A binder for this BlaI/MecI/CopY family transcriptional regulator from Chlamydiia faces a mixed chemical problem. The site is a long run of leucines, isoleucines and phenylalanines, bordered by lysines and glutamates. Oily side chains gain from being covered, while charged ones need water or a suitable partner, and the binder must accommodate both. All structures and outcomes here come from computation, so experiments could tell a different story.

Target sequence: MCAKRSFGELETTILRFFSEVEDGLTVGDVVQKLGGKSAYTTVMTVMTRLHEKGILKRTKEGRSYRYFKKKSPFLKRLKSRFLGASPSEVFSAFLEEEIDPAELHKIETMIQEHKKKWNT

Starting binder: SPLEELKRLKRIMEEALIIQKEFFKGRKSSLSKRIYRRGKRLFEFILKEIEISIIEETIDEEIRRENQ

Modelled complex:
Amino acid sequence: MCAKRSFGELETTILRFFSEVEDGLTVGDVVQKLGGKSAYTTVMTVMTRLHEKGILKRTKEGRSYRYFKKKSPFLKRLKSRFLGASPSEVFSAFLEEEIDPAELHKIETMIQEHKKKWNT
Amino acid sequence: SPLEELKRLKRIMEEALIIQKEFFKGRKSSLSKRIYRRGKRLFEFILKEIEISIIEETIDEEIRRENQ
Repeated sequence: MCAKRSFGELETTILRFFSEVEDGLTVGDVVQKLGGKSAYTTVMTVMTRLHEKGILKRTKEGRSYRYFKKKSPFLKRLKSRFLGASPSEVFSAFLEEEIDPAELHKIETMIQEHKKKWNT
Repeated sequence: SPLEELKRLKRIMEEALIIQKEFFKGRKSSLSKRIYRRGKRLFEFILKEIEISIIEETIDEEIRRENQ
């Protein structure tokens, strides 16, 4: 795809266009903003890849797609909960949330020893 | 800074994944294997989300720097 440039440069340039728009951009819009420096099919391939990676979302608009910068309330909650936490507190939270309560007692001693070992 | 916060969160999650690997090392029960797989998938998903946000915030900081 981008054999003539370093990895990420075209992707970065394209993503910069999304920082200033709320209505999203089509592949054609991006080709226009690039001033014809990249072929339509190249831009389409990159924007499709950005969508597949989860960086952009898209909605169908006629026979093409309009792409949008993805907002993630999950990440906002993650930052709020864990930005001040230790790695062991994160792992302990995972254990307590993911283990079936009926099975929790089987490993409760290990969980408590883990919390004690890493909380101080 | 927002970018520094995201990088710190990434490090915290990477280290939590290491702890998860060490906690389950050598544990062979079906319960342990199931929990290990779920944790690995969860932490990898979280790290992917953080990487996306780091890309976005890096771009935003470059734009702010250019506008000074």

The binder has 68 residues and meets the target with two helices joined by a loop. Each design is built from, and compared with, the best so far, called the working design. At first this is the starting binder.

Problem: Binder F23, in the first helix, lies against target F91, L95, M110 and H114. What does F23->L do?

Solution: The design ranks far lower and has no reliable bound structure. Leucine is still hydrophobic, so the likely loss is the size and flat shape of a ring that reaches two target segments at once.

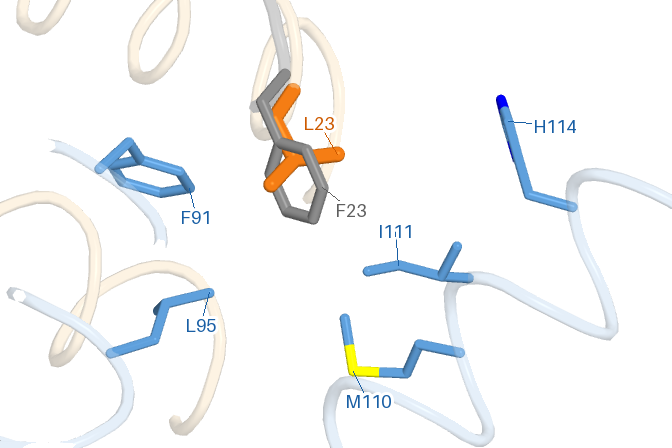
F23->L near target F91, L95, M110 and H114, with the old side chain gray, the new one orange and target residues blue. Here and below, any dashes link polar atoms that lie close in one sampled model; the discussion ignores those that don't recur across predictions.

Problem: Binder Q20, also in the first helix, touches target F91. How does Q20->F fare?

Solution: The ranking hardly moves. The ring reaches target F91 and F94, but binder F24 and F43 both lose F91. It seems to redistribute packing without adding much.

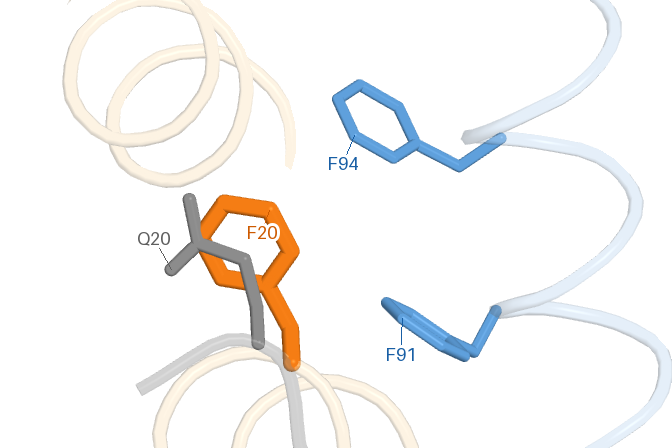
Q20->F beside target F91 and F94.

Problem: In the second helix, binder L31 rests on target E103 and K106. What follows from the smaller, polar replacement L31->N?

Solution: Predicted binding is about the same. Asparagine makes no lasting target contact, which suggests that leucine contributes little against these charged residues.

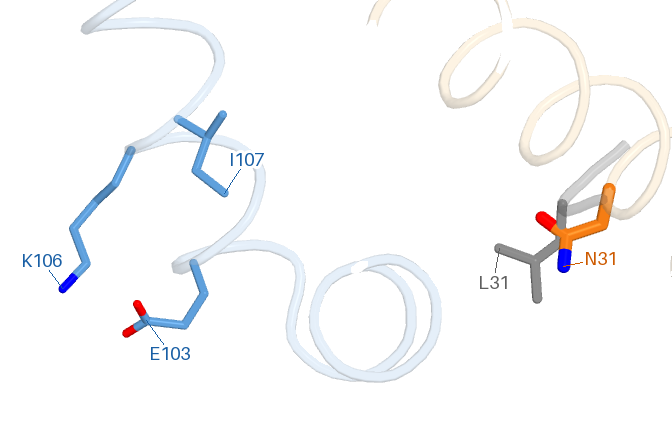
L31->N near target E103, K106 and I107.

Problem: What about L31->H, which puts a polar ring in place of the leucine touching target E103 and K106?

Solution: Again the design ranks level. Histidine finds no stable partner, and binder F23 loses target L95. Hydrophobic packing at position 31 appears dispensable.

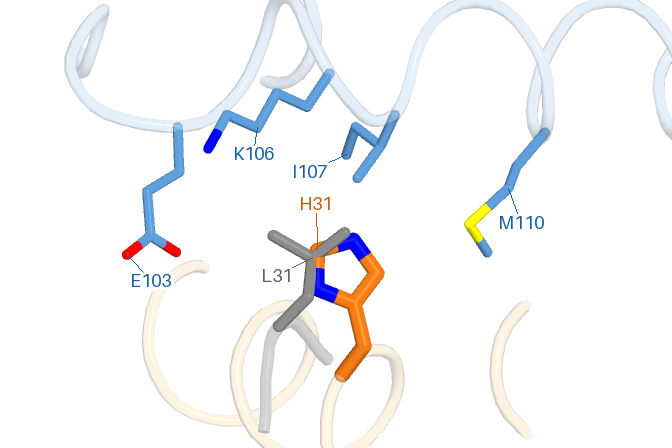
L31->H near target E103, K106, I107 and M110.

Problem: Binder L9, in the first helix, nestles against target K79, F82 and L83. What happens with L9->Q?

Solution: The modelled interface deteriorates sharply, leaving the binder's placement uncertain. Glutamine is similar in size, but its amide probably gives up water here without finding hydrogen bonds in return.

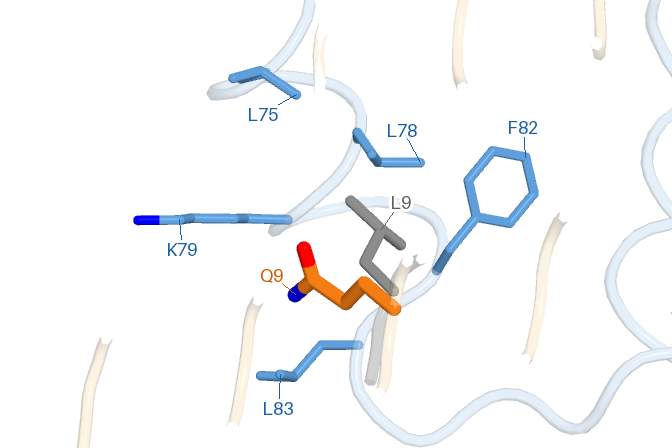
L9->Q among target L78, K79, F82 and L83.

Problem: In the second helix, binder G39 grazes target F94, while binder D60 forms a hydrogen bond with target S19 and a salt bridge with K69. How do G39->Y and D60->Y perform together?

Solution: This is a poorer predicted binder. Y39 packs against target F94, L95 and E98 and hydrogen-bonds to the F94 backbone, while Y60 lies on target L15, S19 and K69. However, the aspartate's polar bonds disappear, and binder I35, F43 and F45 each lose an aromatic partner. These losses may outweigh the gains, though neither replacement can be blamed individually.

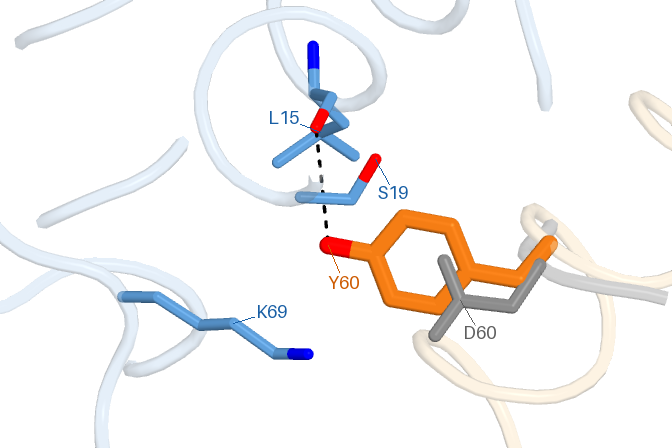
D60->Y near target L15, S19 and K69, with the old binder laid onto the new pose.

Problem: Binder L9 touches target K79, F82 and L83. Binder E49, in the second helix, makes a salt bridge to target K70 and a hydrogen bond to S72. What comes of L9->V with E49->L?

Solution: The pair ranks much lower, with no dependable complex. Valine is shorter and less suited to helices, and leucine cannot make glutamate's polar bonds. Either change could be responsible.

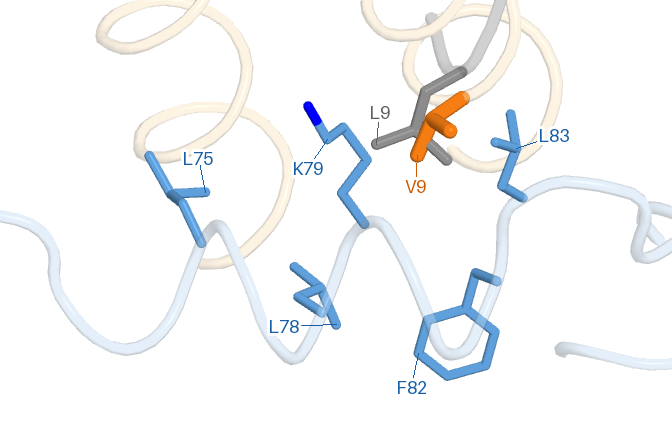
L9->V among target L78, K79, F82 and L83.

Problem: Along the first helix, binder R8 leans on target L83, and binder A16 meets target P87 and V90. What is the effect of R8->K with A16->D?

Solution: Predicted binding falls steeply, and no clear arrangement emerges. Lysine preserves the charge, whereas aspartate brings a charge into a close nonpolar contact. That makes A16->D the likelier cause, although it is not tested alone.

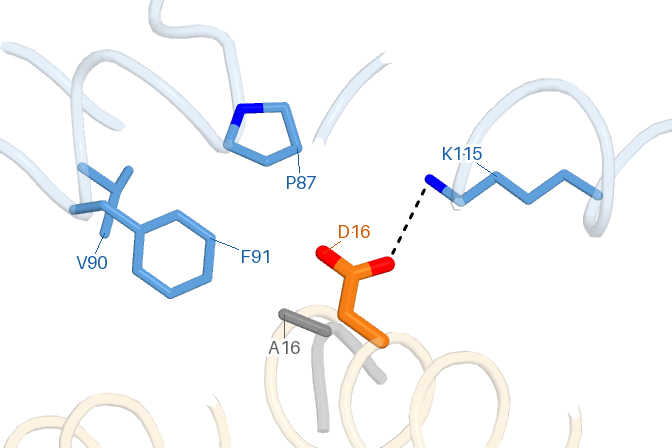
A16->D near target P87, V90 and F91.

Problem: Binder E5, early in the first helix, touches target L83. Binder I46, in the second, covers target F74 and L78. How does E5->P with I46->E turn out?

Solution: It is a far poorer predicted binder whose position is unresolved. Proline may disturb the helix, and glutamate would be costly to bury against phenylalanine and leucine. Their effects cannot be separated.

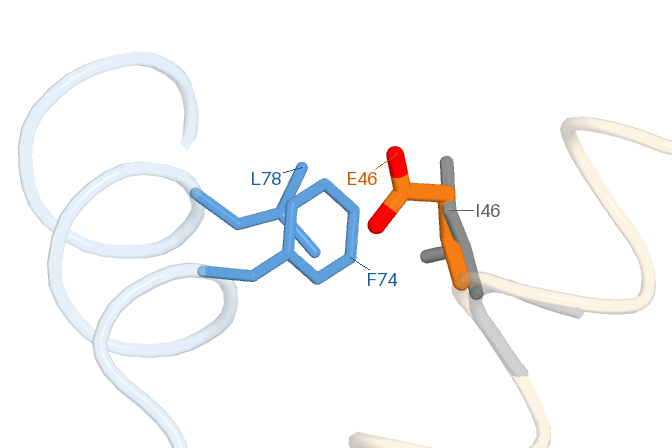
I46->E near target F74 and L78, with the variant laid onto the earlier design's pose.

Problem: Binder G39 and K48, both in the second helix, only brush target F94 and K53, respectively. What do G39->S and K48->M do together?

Solution: The ranking drops a long way, and the bound structure becomes unreliable. Such faint contacts do not explain the result. Position 39 may favor glycine, but both of its replacements come with a second change.

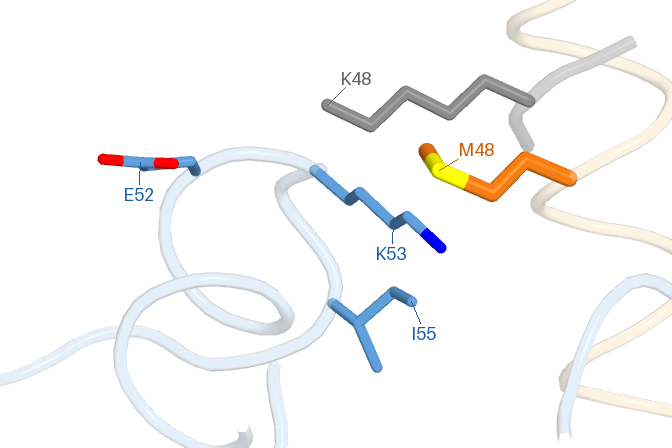
K48->M near target E52, K53 and I55.

Problem: Binder R27 sits in the loop and contacts target M110. Where does R27->L rank?

Solution: It ranks alongside the working design. Leucine also contacts M110, so this packing apparently has no need for a positive charge.

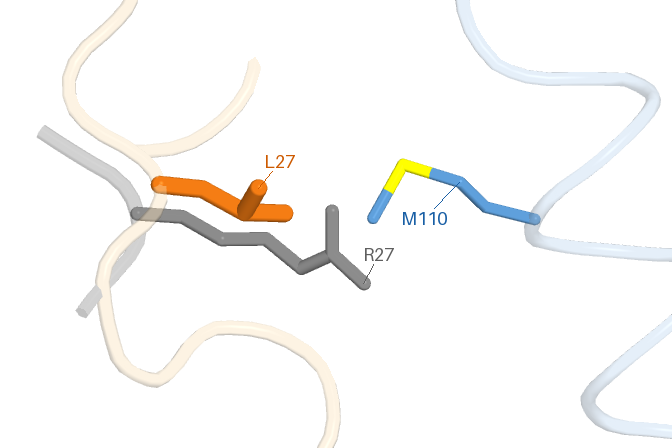
R27->L beside target M110.

Problem: In the second helix, binder R34 forms a salt bridge with target E103, and binder E56 lies against target K69. What results from R34->M with E56->D?

Solution: The modelled interface holds roughly steady. M34 has no persistent contact, D56 only skims target K69 and K70, and binder F23 loses target L95. The original salt bridge seems to matter little, perhaps because water competes for it.

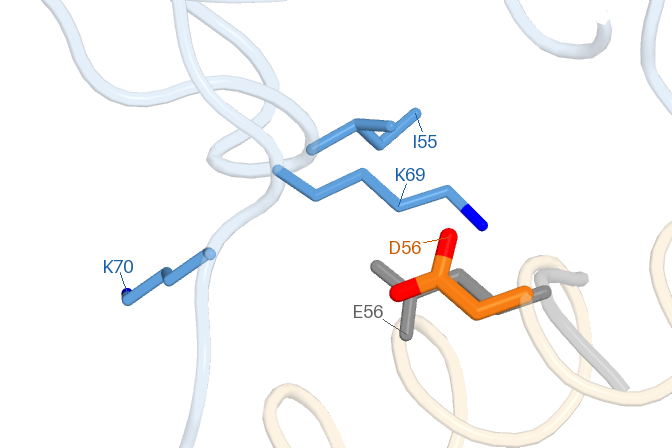
E56->D near target I55, K69 and K70.

Problem: Binder L6, in the first helix, is just within reach of target L75 and K79. How does L6->F compare?

Solution: There is no real change in rank. Phenylalanine packs against both residues, and binder L42 and I50 pick up target E98 and L75, respectively, while binder F23 loses target L95. Extra contact at this edge appears to bring little net benefit.

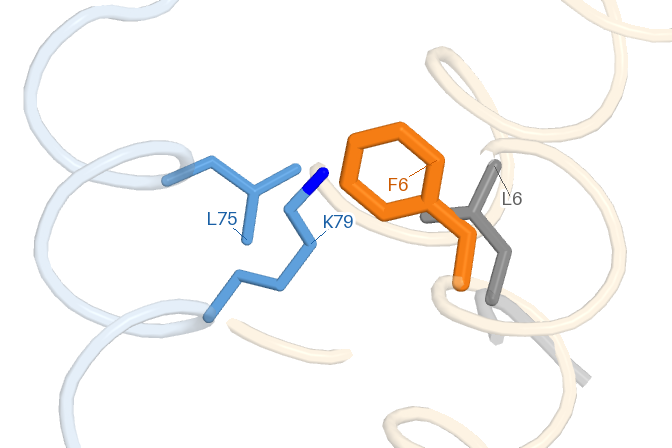
L6->F beside target L75 and K79.

Problem: Binder F23 contacts target F91, L95, M110 and H114, and binder I35, in the second helix, contacts target F94 and I99. What happens with F23->E and I35->F?

Solution: The modelled interface deteriorates badly, with no trustworthy placement. Since even leucine is poorly tolerated at position 23, a charged glutamate could account for this. The effect of I35->F remains unknown.

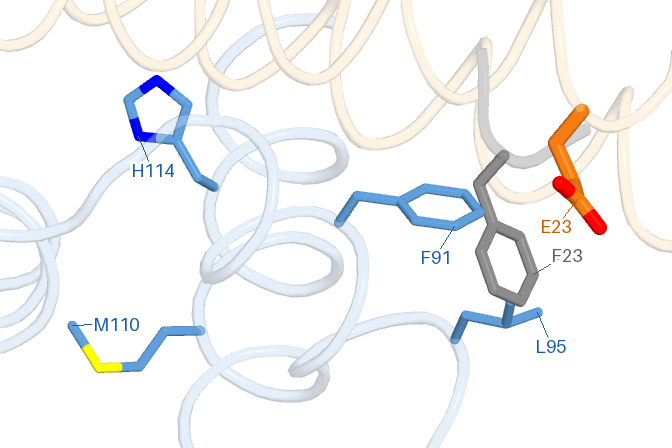
F23->E near target F91, L95, M110 and H114.

Problem: Binder E5 touches target L83, and binder L9 touches target K79, F82 and L83. How do E5->K and L9->A fare?

Solution: This design ranks far lower and yields no convincing complex. Alanine probably leaves a gap, consistent with the other results at position 9. Reversing the charge at position 5, near target K79, may also contribute.

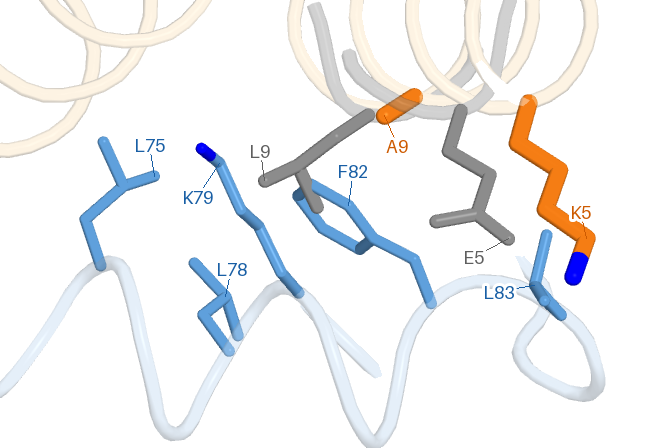
L9->A and E5->K near target L78, K79, F82 and L83.

Problem: In the second helix, binder F43 packs against target V90, F91 and F94, and binder E56 against target K69. What do F43->Y and E56->W bring?

Solution: The result is a better predicted binder and becomes the working design. Y43 retains only target F94. W56 spreads over target L15, F18, I55, L56 and K69 and hydrogen-bonds to the backbone of target I55. Tryptophan combines a broad nonpolar face with a hydrogen-bond donor, so it plausibly fills a site that glutamate and aspartate leave open. Still, the gain can be assigned only to the pair.

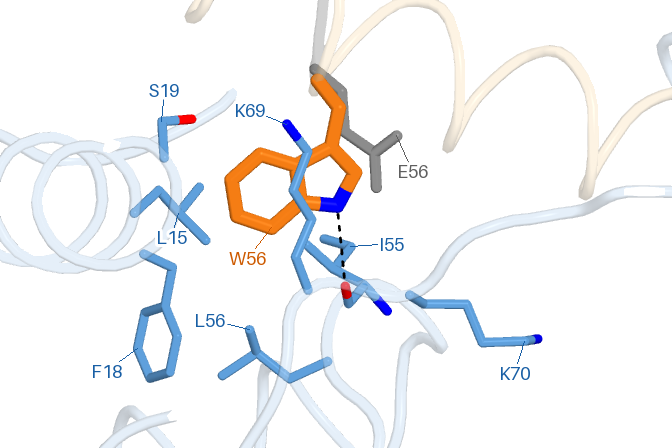
E56->W among target L15, F18, I55, L56 and K69.

Problem: With Y43 and W56 in place, binder Q20 still touches target F91. What does Q20->F do in this setting?

Solution: The rank is essentially unchanged, so glutamine stays. The ring again reaches target F91 and F94, and binder I35 gains F94, but binder M13, F23 and I50 lose target F82, L95 and L75, respectively. Gains and losses seem to cancel.

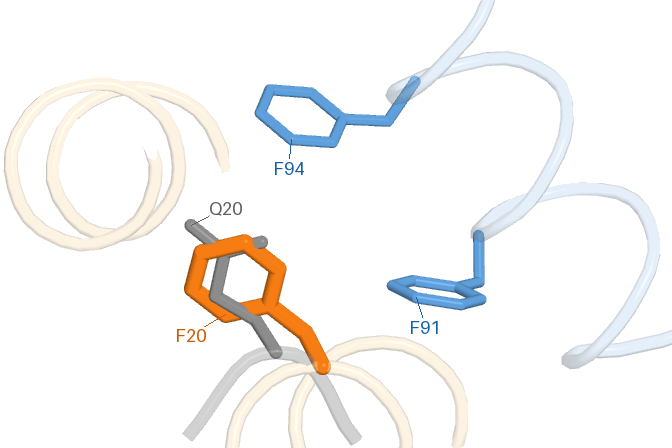
Q20->F beside target F91 and F94.

Problem: In the working design, binder L31 rests against target E103. What is the effect of L31->K?

Solution: The modelled interface improves, and the replacement is carried forward. Lysine forms a salt bridge with target E97. Binder I19 gains target I111 and binder F23 gains target I107, while binder R27 leaves target M110. A long, positive side chain probably suits this acidic loop in a way that asparagine and histidine do not, though those were tried before Y43 and W56 arrived.

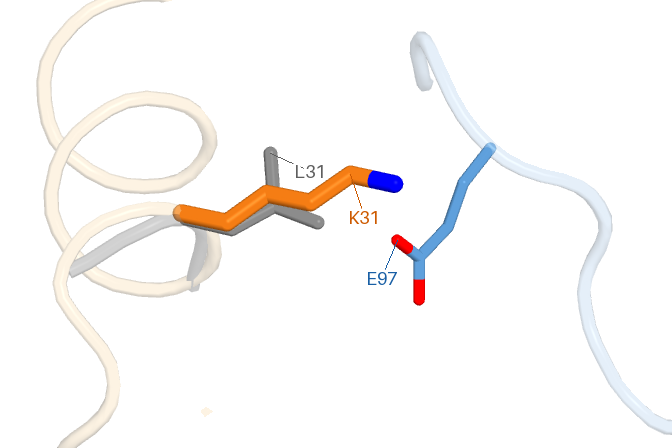
L31->K beside target E97, with the old binder laid onto the new pose.

Problem: Binder R27, in the loop, now makes a salt bridge with target E103. What follows from the charge reversal R27->E?

Solution: The design ranks about the same and is not kept. Glutamate has no consistent target contact, and binder I19 and F24 lose target I111 and F91, respectively. As with leucine, the position seems tolerant, perhaps because a loop residue can turn toward water.

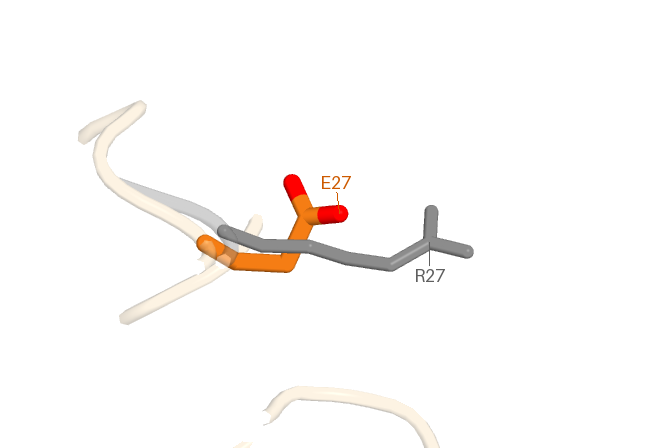
R27->E with the old binder laid onto the new pose and no target residue close enough to be drawn.

The best design overall carries F43->Y, E56->W and L31->K. It ranks far higher than the starting binder, and its interface is predicted with confidence.

Final binder: SPLEELKRLKRIMEEALIIQKEFFKGRKSSKSKRIYRRGKRLYEFILKEIEISIIWETIDEEIRRENQ

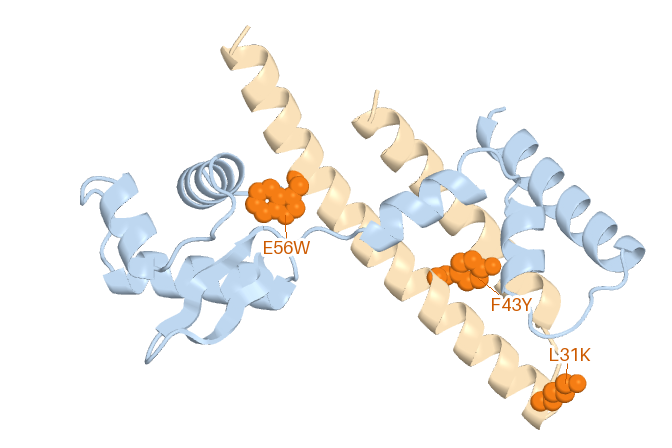
The final complex, with the target pale blue, the binder pale orange and side chains that differ from the start as orange spheres.

The predictions favor a hydrophobic core with well-matched shapes. The clearest preferences are binder L9 against target F82 and L83, and binder F23 against target F91, since a single replacement at either causes a large predicted loss. Paired replacements suggest, less firmly, keeping a small nonpolar residue at binder position 16 against target P87 and V90, and a hydrophobic one at 46 against target F74 and L78.

Beyond that core, the models favor tryptophan at binder position 56, tested together with Y43, to cover target L15 and F18 and bond to the backbone of target I55. They also favor lysine at 31, facing target E97. The best design retains the polar bonds from binder E49 to target K70 and S72, and from binder D60 to target S19 and K69.

The predictions discourage shrinking the core side chains or putting polar and charged groups in their place, and they suggest caution with binder G39 and K48. Binder positions 6, 20, 27 and 34 tolerate the replacements tried, but added rings at 6 and 20 show that more contact alone need not improve predicted binding.